# Mutations in a minibinder for a tail fiber assembly protein

The target is a tail fiber assembly protein from Enterobacteriaceae, possibly a single domain of it. Its binding site combines a long, largely charged helix with an aromatic-rich region near the N-terminus. All structures and binding effects described here are computed, with none measured experimentally.

Target sequence: MTGYVYSAKNNCFIEAARIEEYEAFGWDLSDVKPVSDDVFLTFTQDRTTEGVQRAAGSDGLPCWEPLPPLTKGEMQENAEIEKQKRIFEANDYMNSKQWLGKAVLGRLKDTEKVQYNAWLDYLDVLEGIDTSNPINLVWPTEPAK

Starting binder, 77 residues: SSLAVLLIRSVRRRIERSGGGGPLDLKVASSKAIEELSFVIKLSKESQESLREAEEYFDELKIPPPEEVKEKLKKVQ

Modelled complex:
Amino acid sequence: MTGYVYSAKNNCFIEAARIEEYEAFGWDLSDVKPVSDDVFLTFTQDRTTEGVQRAAGSDGLPCWEPLPPLTKGEMQENAEIEKQKRIFEANDYMNSKQWLGKAVLGRLKDTEKVQYNAWLDYLDVLEGIDTSNPINLVWPTEPAK
Amino acid sequence: SSLAVLLIRSVRRRIERSGGGGPLDLKVASSKAIEELSFVIKLSKESQESLREAEEYFDELKIPPPEEVKEKLKKVQ
């Protein structure tokens, strides 16, 4: 069985073939209506950058409504996640290249020295970012790999 | 770890803000949420606790995990 249904109670789409599986997980899907693929594709878009979110319309079908702004605490969490993710990825990449060991043994090539310095500078900028004031943060560009 | 907890909270927030957190919203509408979950899985090589927290999140929402997420979670166990 293919196709999609929409549940206004849950404001979500379910694959028609999986309704019984979701009910086994405790979902109340008694209100579902079949929807076209076009409706499914339209209303599963992420339009948060346009300031709208999907909501259940009074006709039991999806509609778009205004998106409330993030709280300051949520913005702070998002900024901290971005900072820590970038730091983790930079350290992981630098470790995979073994640049520190090469530098200690005098085996670091000139091109590797340029890259290593760029990544250390990138980490320094990241470490200095203050995520407690998340408005208008500017993230550094990741160095070339 | 605390980064894994923050990432899981971020995934929840993205799903809720996109329209109510249905299972197909995760699969179709939110590639960023999938990236964040994949990053939690990457972190879990250092902590089984982070993986367990992700699994508990799906159980609390009563959503059967998408197969893609199930497979990623199994790879780190």

The binder's first helix lies along target Glu74 to Gln84. Its second runs from target Trp27 and Arg54 to Phe88, and a later loop meets target Tyr22 and Phe25. Each candidate is built from and compared with the reference, the best design so far.

## 1. P23D

P23D is predicted to weaken binding. Binder Pro23, in the second helix, packs against target Ile14, Tyr22 and Trp27, whereas the aspartate variant has no reliable bound structure. Placing a charge among these hydrophobic side chains is probably costly.

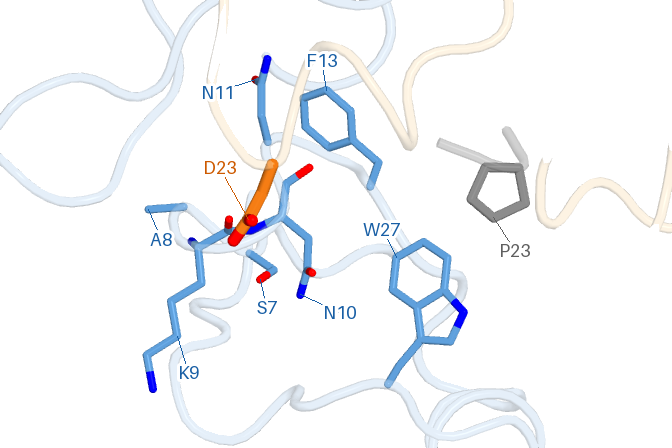
P23D overlaid on the earlier pose near target Asn11, Phe13 and Trp27, with the old side chain gray, the new one orange and target residues blue. Only one of the repeated predictions is pictured each time, with dashes for its possible hydrogen bonds; only those that persist from model to model count as bonds in the text.

## 2. F39N

Predicted affinity is lower with F39N. Binder Phe39, also in the second helix, rests on target Lys85, Phe88 and Glu89. With asparagine, the binder cannot be placed with confidence. A small polar amide may be a poor substitute for the ring in this arrangement.

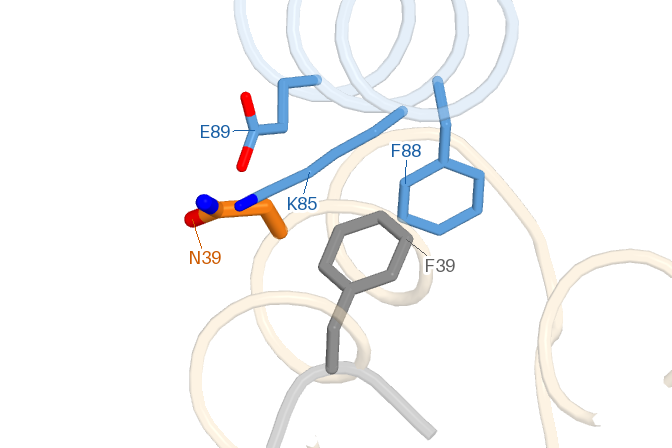
F39N overlaid on the earlier pose, with target Lys85, Phe88 and Glu89.

## 3. L7R

L7R also lowers predicted affinity. Binder Leu7 makes a hydrophobic contact from the first helix to target Ile81, and arginine leaves the docking uncertain. Isoleucine offers nothing to pair with a charge, which may explain the loss.

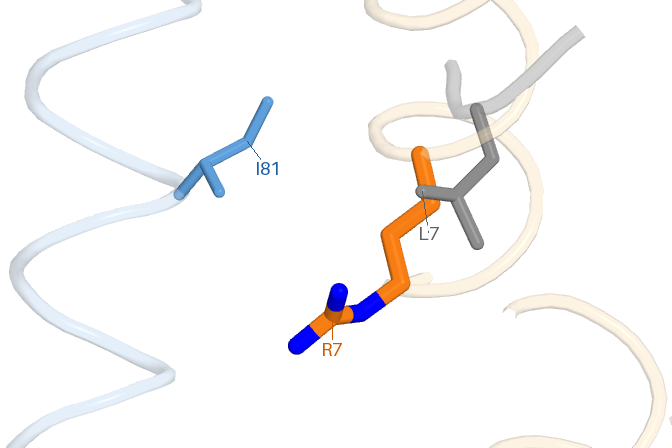
L7R beside target Ile81.

## 4. G19N

The G19N candidate is predicted to bind more weakly. Binder Gly19, in the loop after the first helix, hydrogen-bonds through its backbone to target Asn11 and Arg54. The variant yields no dependable complex, perhaps because this close approach needs glycine's small size and flexibility.

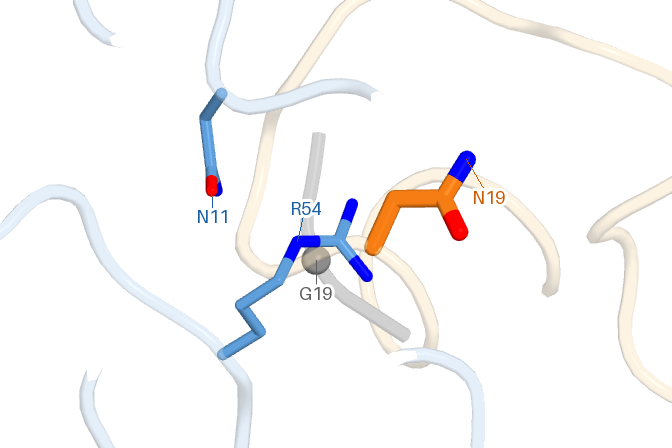
G19N with target Asn11 and Arg54.

## 5. I63L

Predicted affinity is higher with I63L, and this candidate becomes the reference. In the loop after the binder's third helix, Ile63 only grazes target Phe25 and Trp27, while leucine packs against Trp27. Branching farther from the backbone probably helps it reach the ring. Elsewhere, binder Glu35 gains a salt bridge to target Lys85, and binder Val28 loses contact with target Phe40.

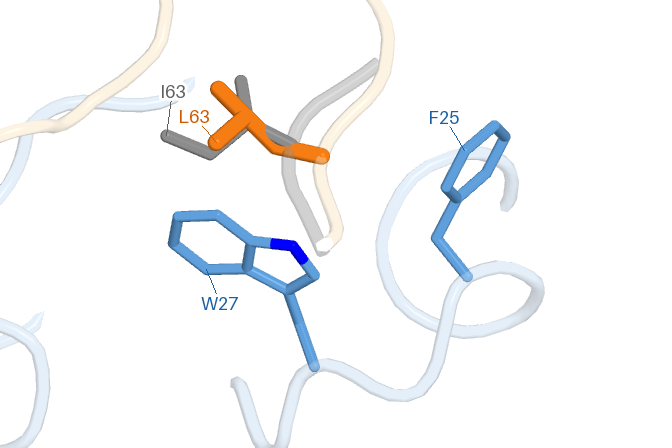
I63L with target Phe25 and Trp27.

## 6. F39Y and L43F

Together, F39Y and L43F are predicted to weaken binding. Binder Tyr39 keeps the contact with target Lys85 and hydrogen-bonds to Glu89, but leaves Phe88. In the following binder loop, Phe43 packs on target Phe88 as leucine did. Binder Glu35 also loses its salt bridge. The new hydrogen bond apparently fails to compensate, though neither mutation can be singled out.

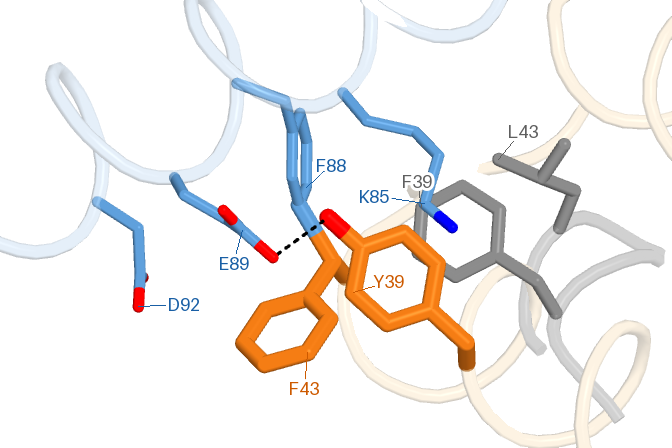
F39Y and L43F with target Lys85, Phe88, Glu89 and Asp92.

## 7. S30K and E46W

Combining S30K with E46W gives lower predicted affinity. In the reference, Ser30 of the binder's second helix hydrogen-bonds to target Asp46, and Glu46 of its third helix brushes target Phe88. The variant has no well-defined placement. Either larger side chain might crowd the interface, but their effects are not separated.

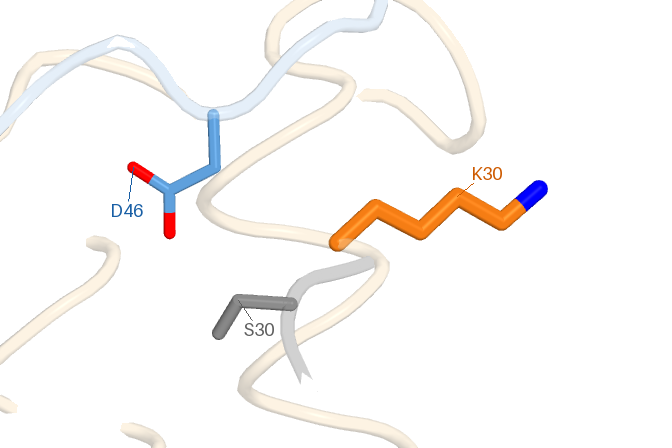
S30K overlaid on the earlier pose, with target Asp46.

## 8. E46K

E46K alone is predicted to weaken binding. The new lysine trades a marginal contact with target Phe88 for a salt bridge to target Asp92, which binder Lys42 also engages. These favorable-looking contacts do not explain the result.

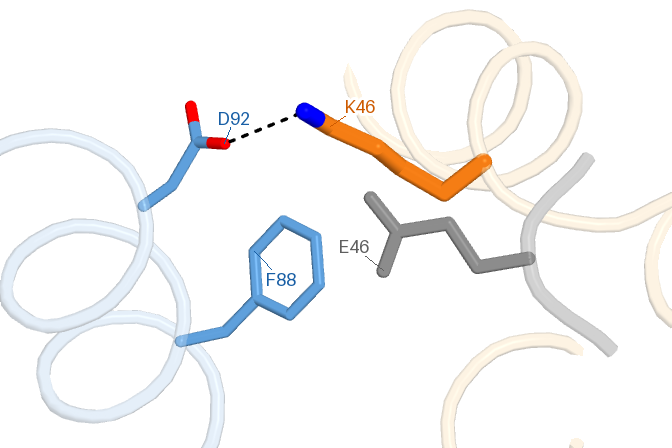
E46K with target Phe88 and Asp92.

## 9. D25N

Predicted affinity falls with D25N. Binder Asp25, in the second helix, forms a salt bridge with target Arg54, while asparagine makes no lasting contact. Binder Pro23 also loses target Ile14. Since the two side chains have similar shapes, the missing charge is the likely cause.

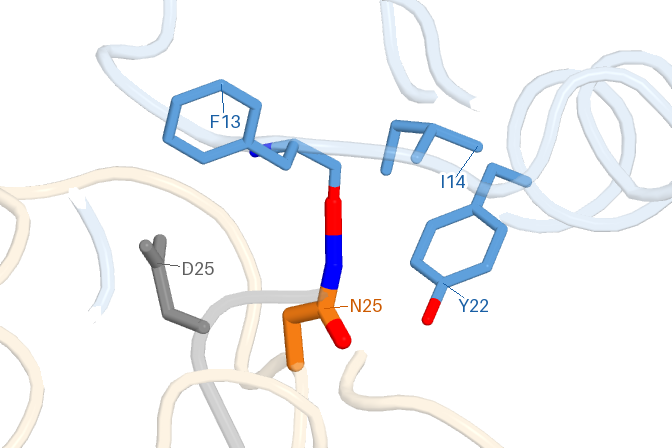
D25N with the old binder overlaid on the new pose, near target Phe13, Ile14 and Tyr22.

## 10. S30A

With S30A, predicted affinity is much lower. Alanine removes the hydroxyl that binder Ser30 presents to target Asp46, and no credible complex emerges. A small polar side chain may suit this position beside an acidic residue.

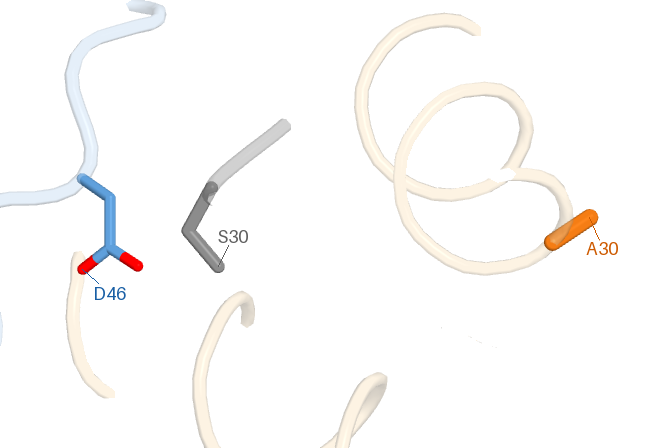
S30A overlaid on the earlier pose, with target Asp46.

## 11. S30T and P64L

S30T with P64L leaves predicted affinity about unchanged, and neither is kept. Binder Thr30 has no stable target contact. In the binder loop, Pro64 packed on target Tyr22 and Phe25, whereas leucine just grazes Trp27. The binder shifts, and its Arg12 and Arg17 form salt bridges to target Glu77 and Glu74 as Arg9 loses its own. These may offset the losses, so the hydrogen bond to target Asp46 appears dispensable in some poses.

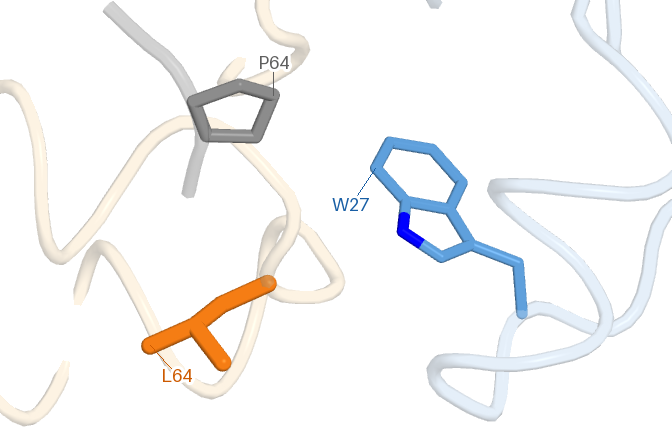
P64L with the old binder overlaid on the new pose, beside target Trp27.

## 12. L63F

L63F is predicted to strengthen binding and is carried into the new reference. Binder Phe63 retains leucine's contact with target Trp27 and adds Tyr22. The broader ring probably covers this aromatic patch better than either aliphatic side chain. Binder Lys42 also gains a salt bridge to target Asp92, although binder Glu46 approaches that same negative charge.

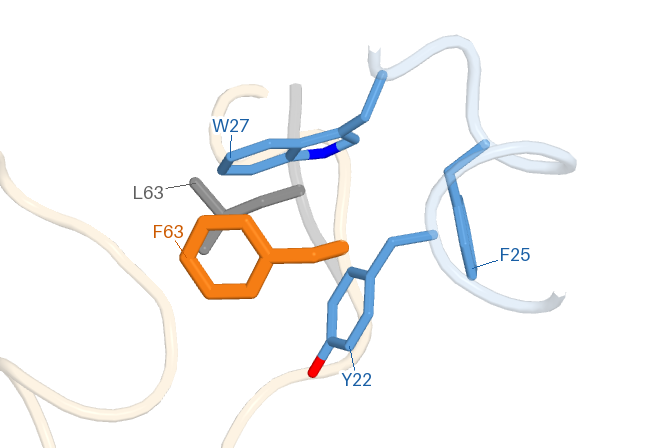
L63F with target Tyr22, Phe25 and Trp27.

## 13. L3K

Predicted affinity drops sharply with L3K. Binder Leu3, at the start of the first helix, packs against target Gln84, and the lysine variant cannot be docked reliably. Lost nonpolar packing and repulsion from nearby target Lys85 are both plausible causes.

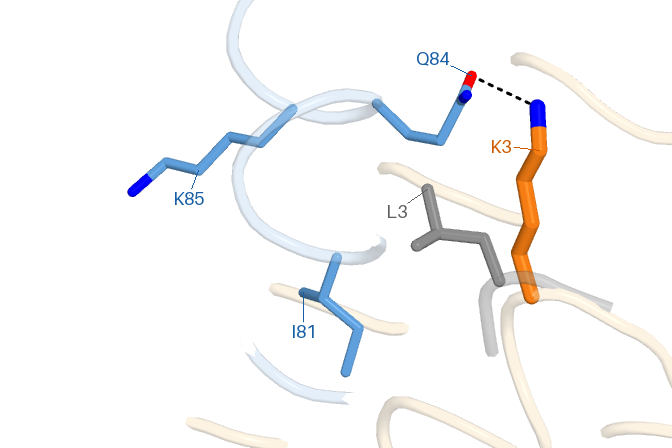
L3K with target Ile81, Gln84 and Lys85.

## 14. D25T

D25T is predicted to weaken binding greatly. Threonine cannot reproduce the salt bridge from binder Asp25 to target Arg54, and the bound arrangement becomes uncertain. Both neutral replacements thus point to a need for negative charge, with threonine's branched shape perhaps adding a further penalty.

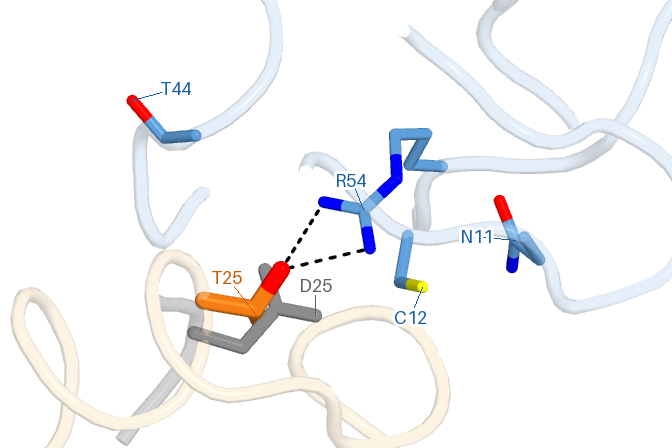
D25T with target Asn11, Cys12, Thr44 and Arg54.

## 15. F39Y

On its own, F39Y lowers predicted affinity. Binder Phe39 contacts target Lys85, Phe88 and Glu89, but tyrosine retains only Glu89. Binder Glu46 also moves off target Phe88. The added hydroxyl seems to draw the ring away from its nonpolar packing.

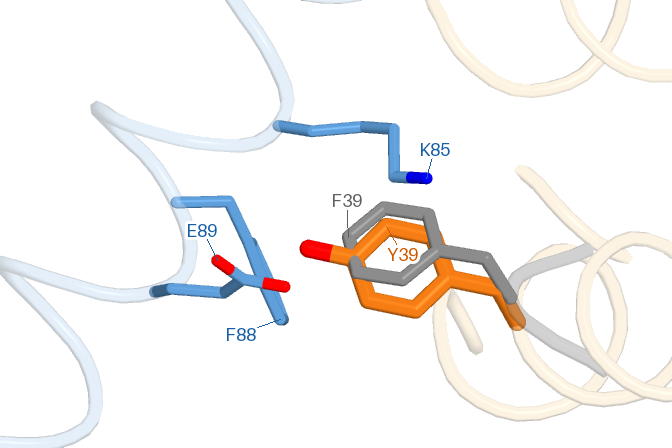
F39Y with target Lys85, Phe88 and Glu89.

## 16. F39A and L43Y

Predicted affinity is much higher with F39A and L43Y, and both enter the reference. Binder Ala39 makes no persistent contact. Binder Tyr43 leaves target Phe88, where leucine sat, to pack on Asp92, Tyr93 and Ser96, and its backbone hydrogen-bonds to Asp92.

The binder settles differently: its Leu3 moves from target Gln84 to Phe88, its Leu6 gains Gln84 and Lys85, and its Leu7 leaves Ile81. Removing one ring may let the first helix close in while the other extends the interface. The gain belongs to the pair, since neither mutation is tried alone.

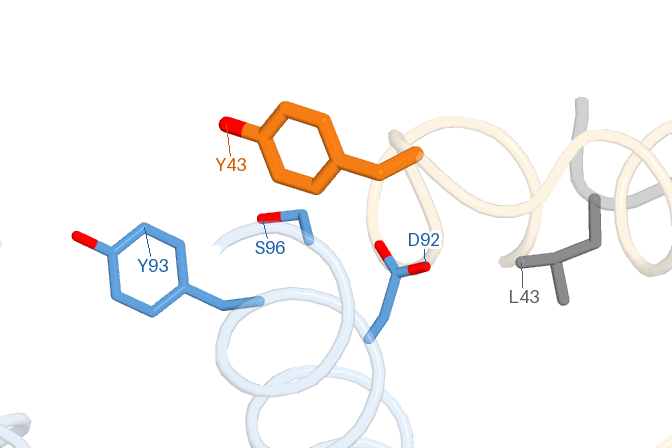
L43Y with the old binder overlaid on the new pose, beside target Asp92, Tyr93 and Ser96.

## 17. R13I

R13I makes little difference to predicted affinity and is not adopted. Binder Arg13, in the first helix, forms a salt bridge to target Glu74, hydrogen-bonds to Asn78 and packs on Glu77 and Ile81. Isoleucine keeps only the Glu77 contact. The polar interactions may contribute little overall, as they compete with water.

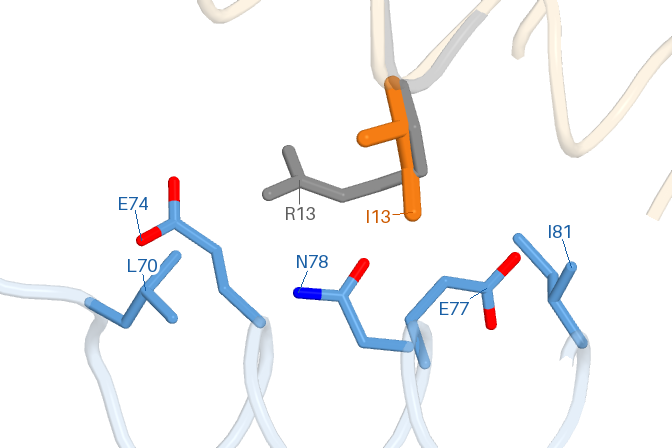
R13I with target Leu70, Glu74, Glu77, Asn78 and Ile81.

## 18. E36K

The E36K candidate has lower predicted affinity. Binder Glu36, in the second helix, forms a salt bridge with target Lys85, and the mutation puts two positive charges side by side. This repulsion probably outweighs the packing gained elsewhere, such as binder Leu24 on target Ile14.

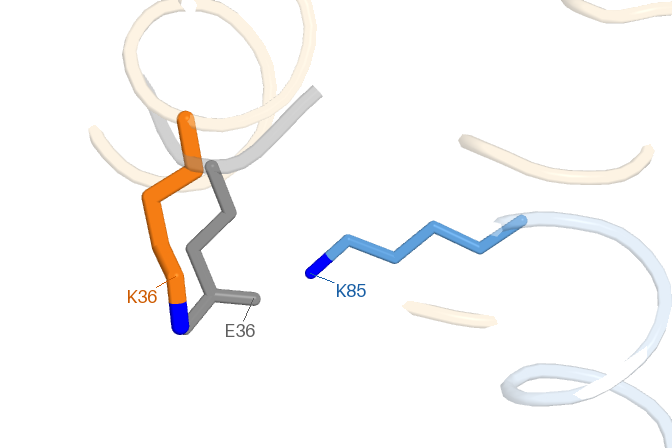
E36K beside target Lys85.

## 19. K62V

Predicted affinity is essentially the same with K62V, so the reference stands. Binder Lys62, in the third helix, lies near the like-charged target Arg18. Valine removes that pairing but only skims target Tyr22 and Trp27, suggesting that neither interaction matters much.

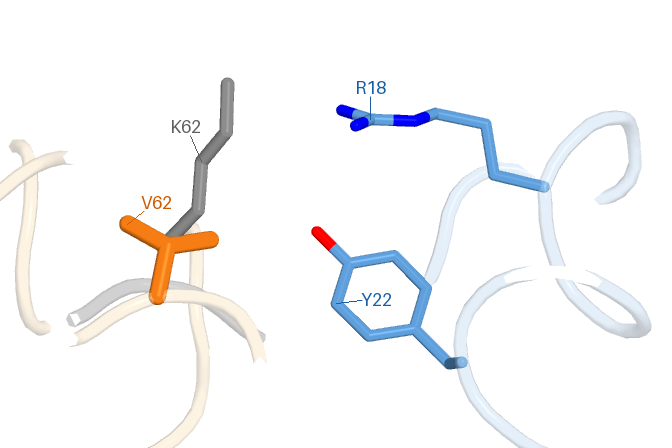
K62V with target Arg18 and Tyr22.

## Final design and target preferences

The best design is candidate 16, which carries F39A, L43Y and I63F relative to the start. Its interface is modelled with confidence, and its predicted affinity is much higher than that of the starting binder.

Final sequence: SSLAVLLIRSVRRRIERSGGGGPLDLKVASSKAIEELSAVIKYSKESQESLREAEEYFDELKFPPPEEVKEKLKKVQ

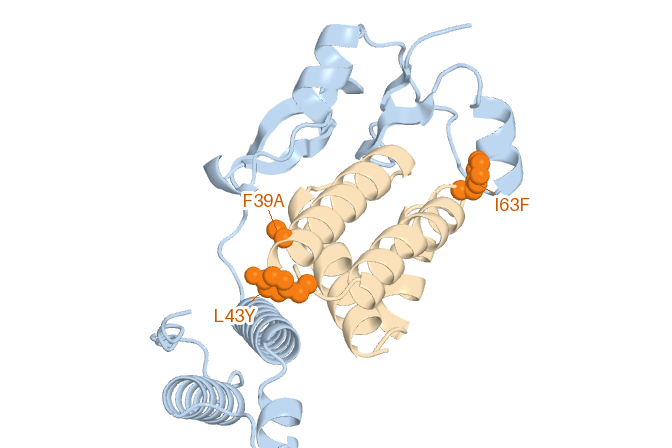
The final complex, with the target pale blue, the binder pale orange and side chains that differ from the start as orange spheres.

The predictions favor nonpolar side chains on the target's aromatic patch: binder Pro23 against target Ile14, Tyr22 and Trp27, and phenylalanine at binder position 63 against Tyr22 and Phe25. Along the target's long helix, they favor leucine at binder position 3, now on target Phe88, and binder Ala39 paired with Tyr43, which reaches target Asp92, Tyr93 and Ser96. Binder Leu6 and Leu24 add packing but are never varied.

Acidic residues are preferred at binder positions 25 and 36, opposite target Arg54 and Lys85. Binder Gly19 and Ser30 are best retained, although Ser30 makes no steady contact in the final pose. Binder positions 13 and 62 tolerate the nonpolar replacements tried.

The predictions disfavor charges at binder positions 3, 7 and 23, asparagine or tyrosine at 39, and neutralizing Asp25 or reversing the charge of Glu36. They also warn against judging a mutation by an added salt bridge alone, since binder Lys46 gains one to target Asp92 while predicted affinity falls.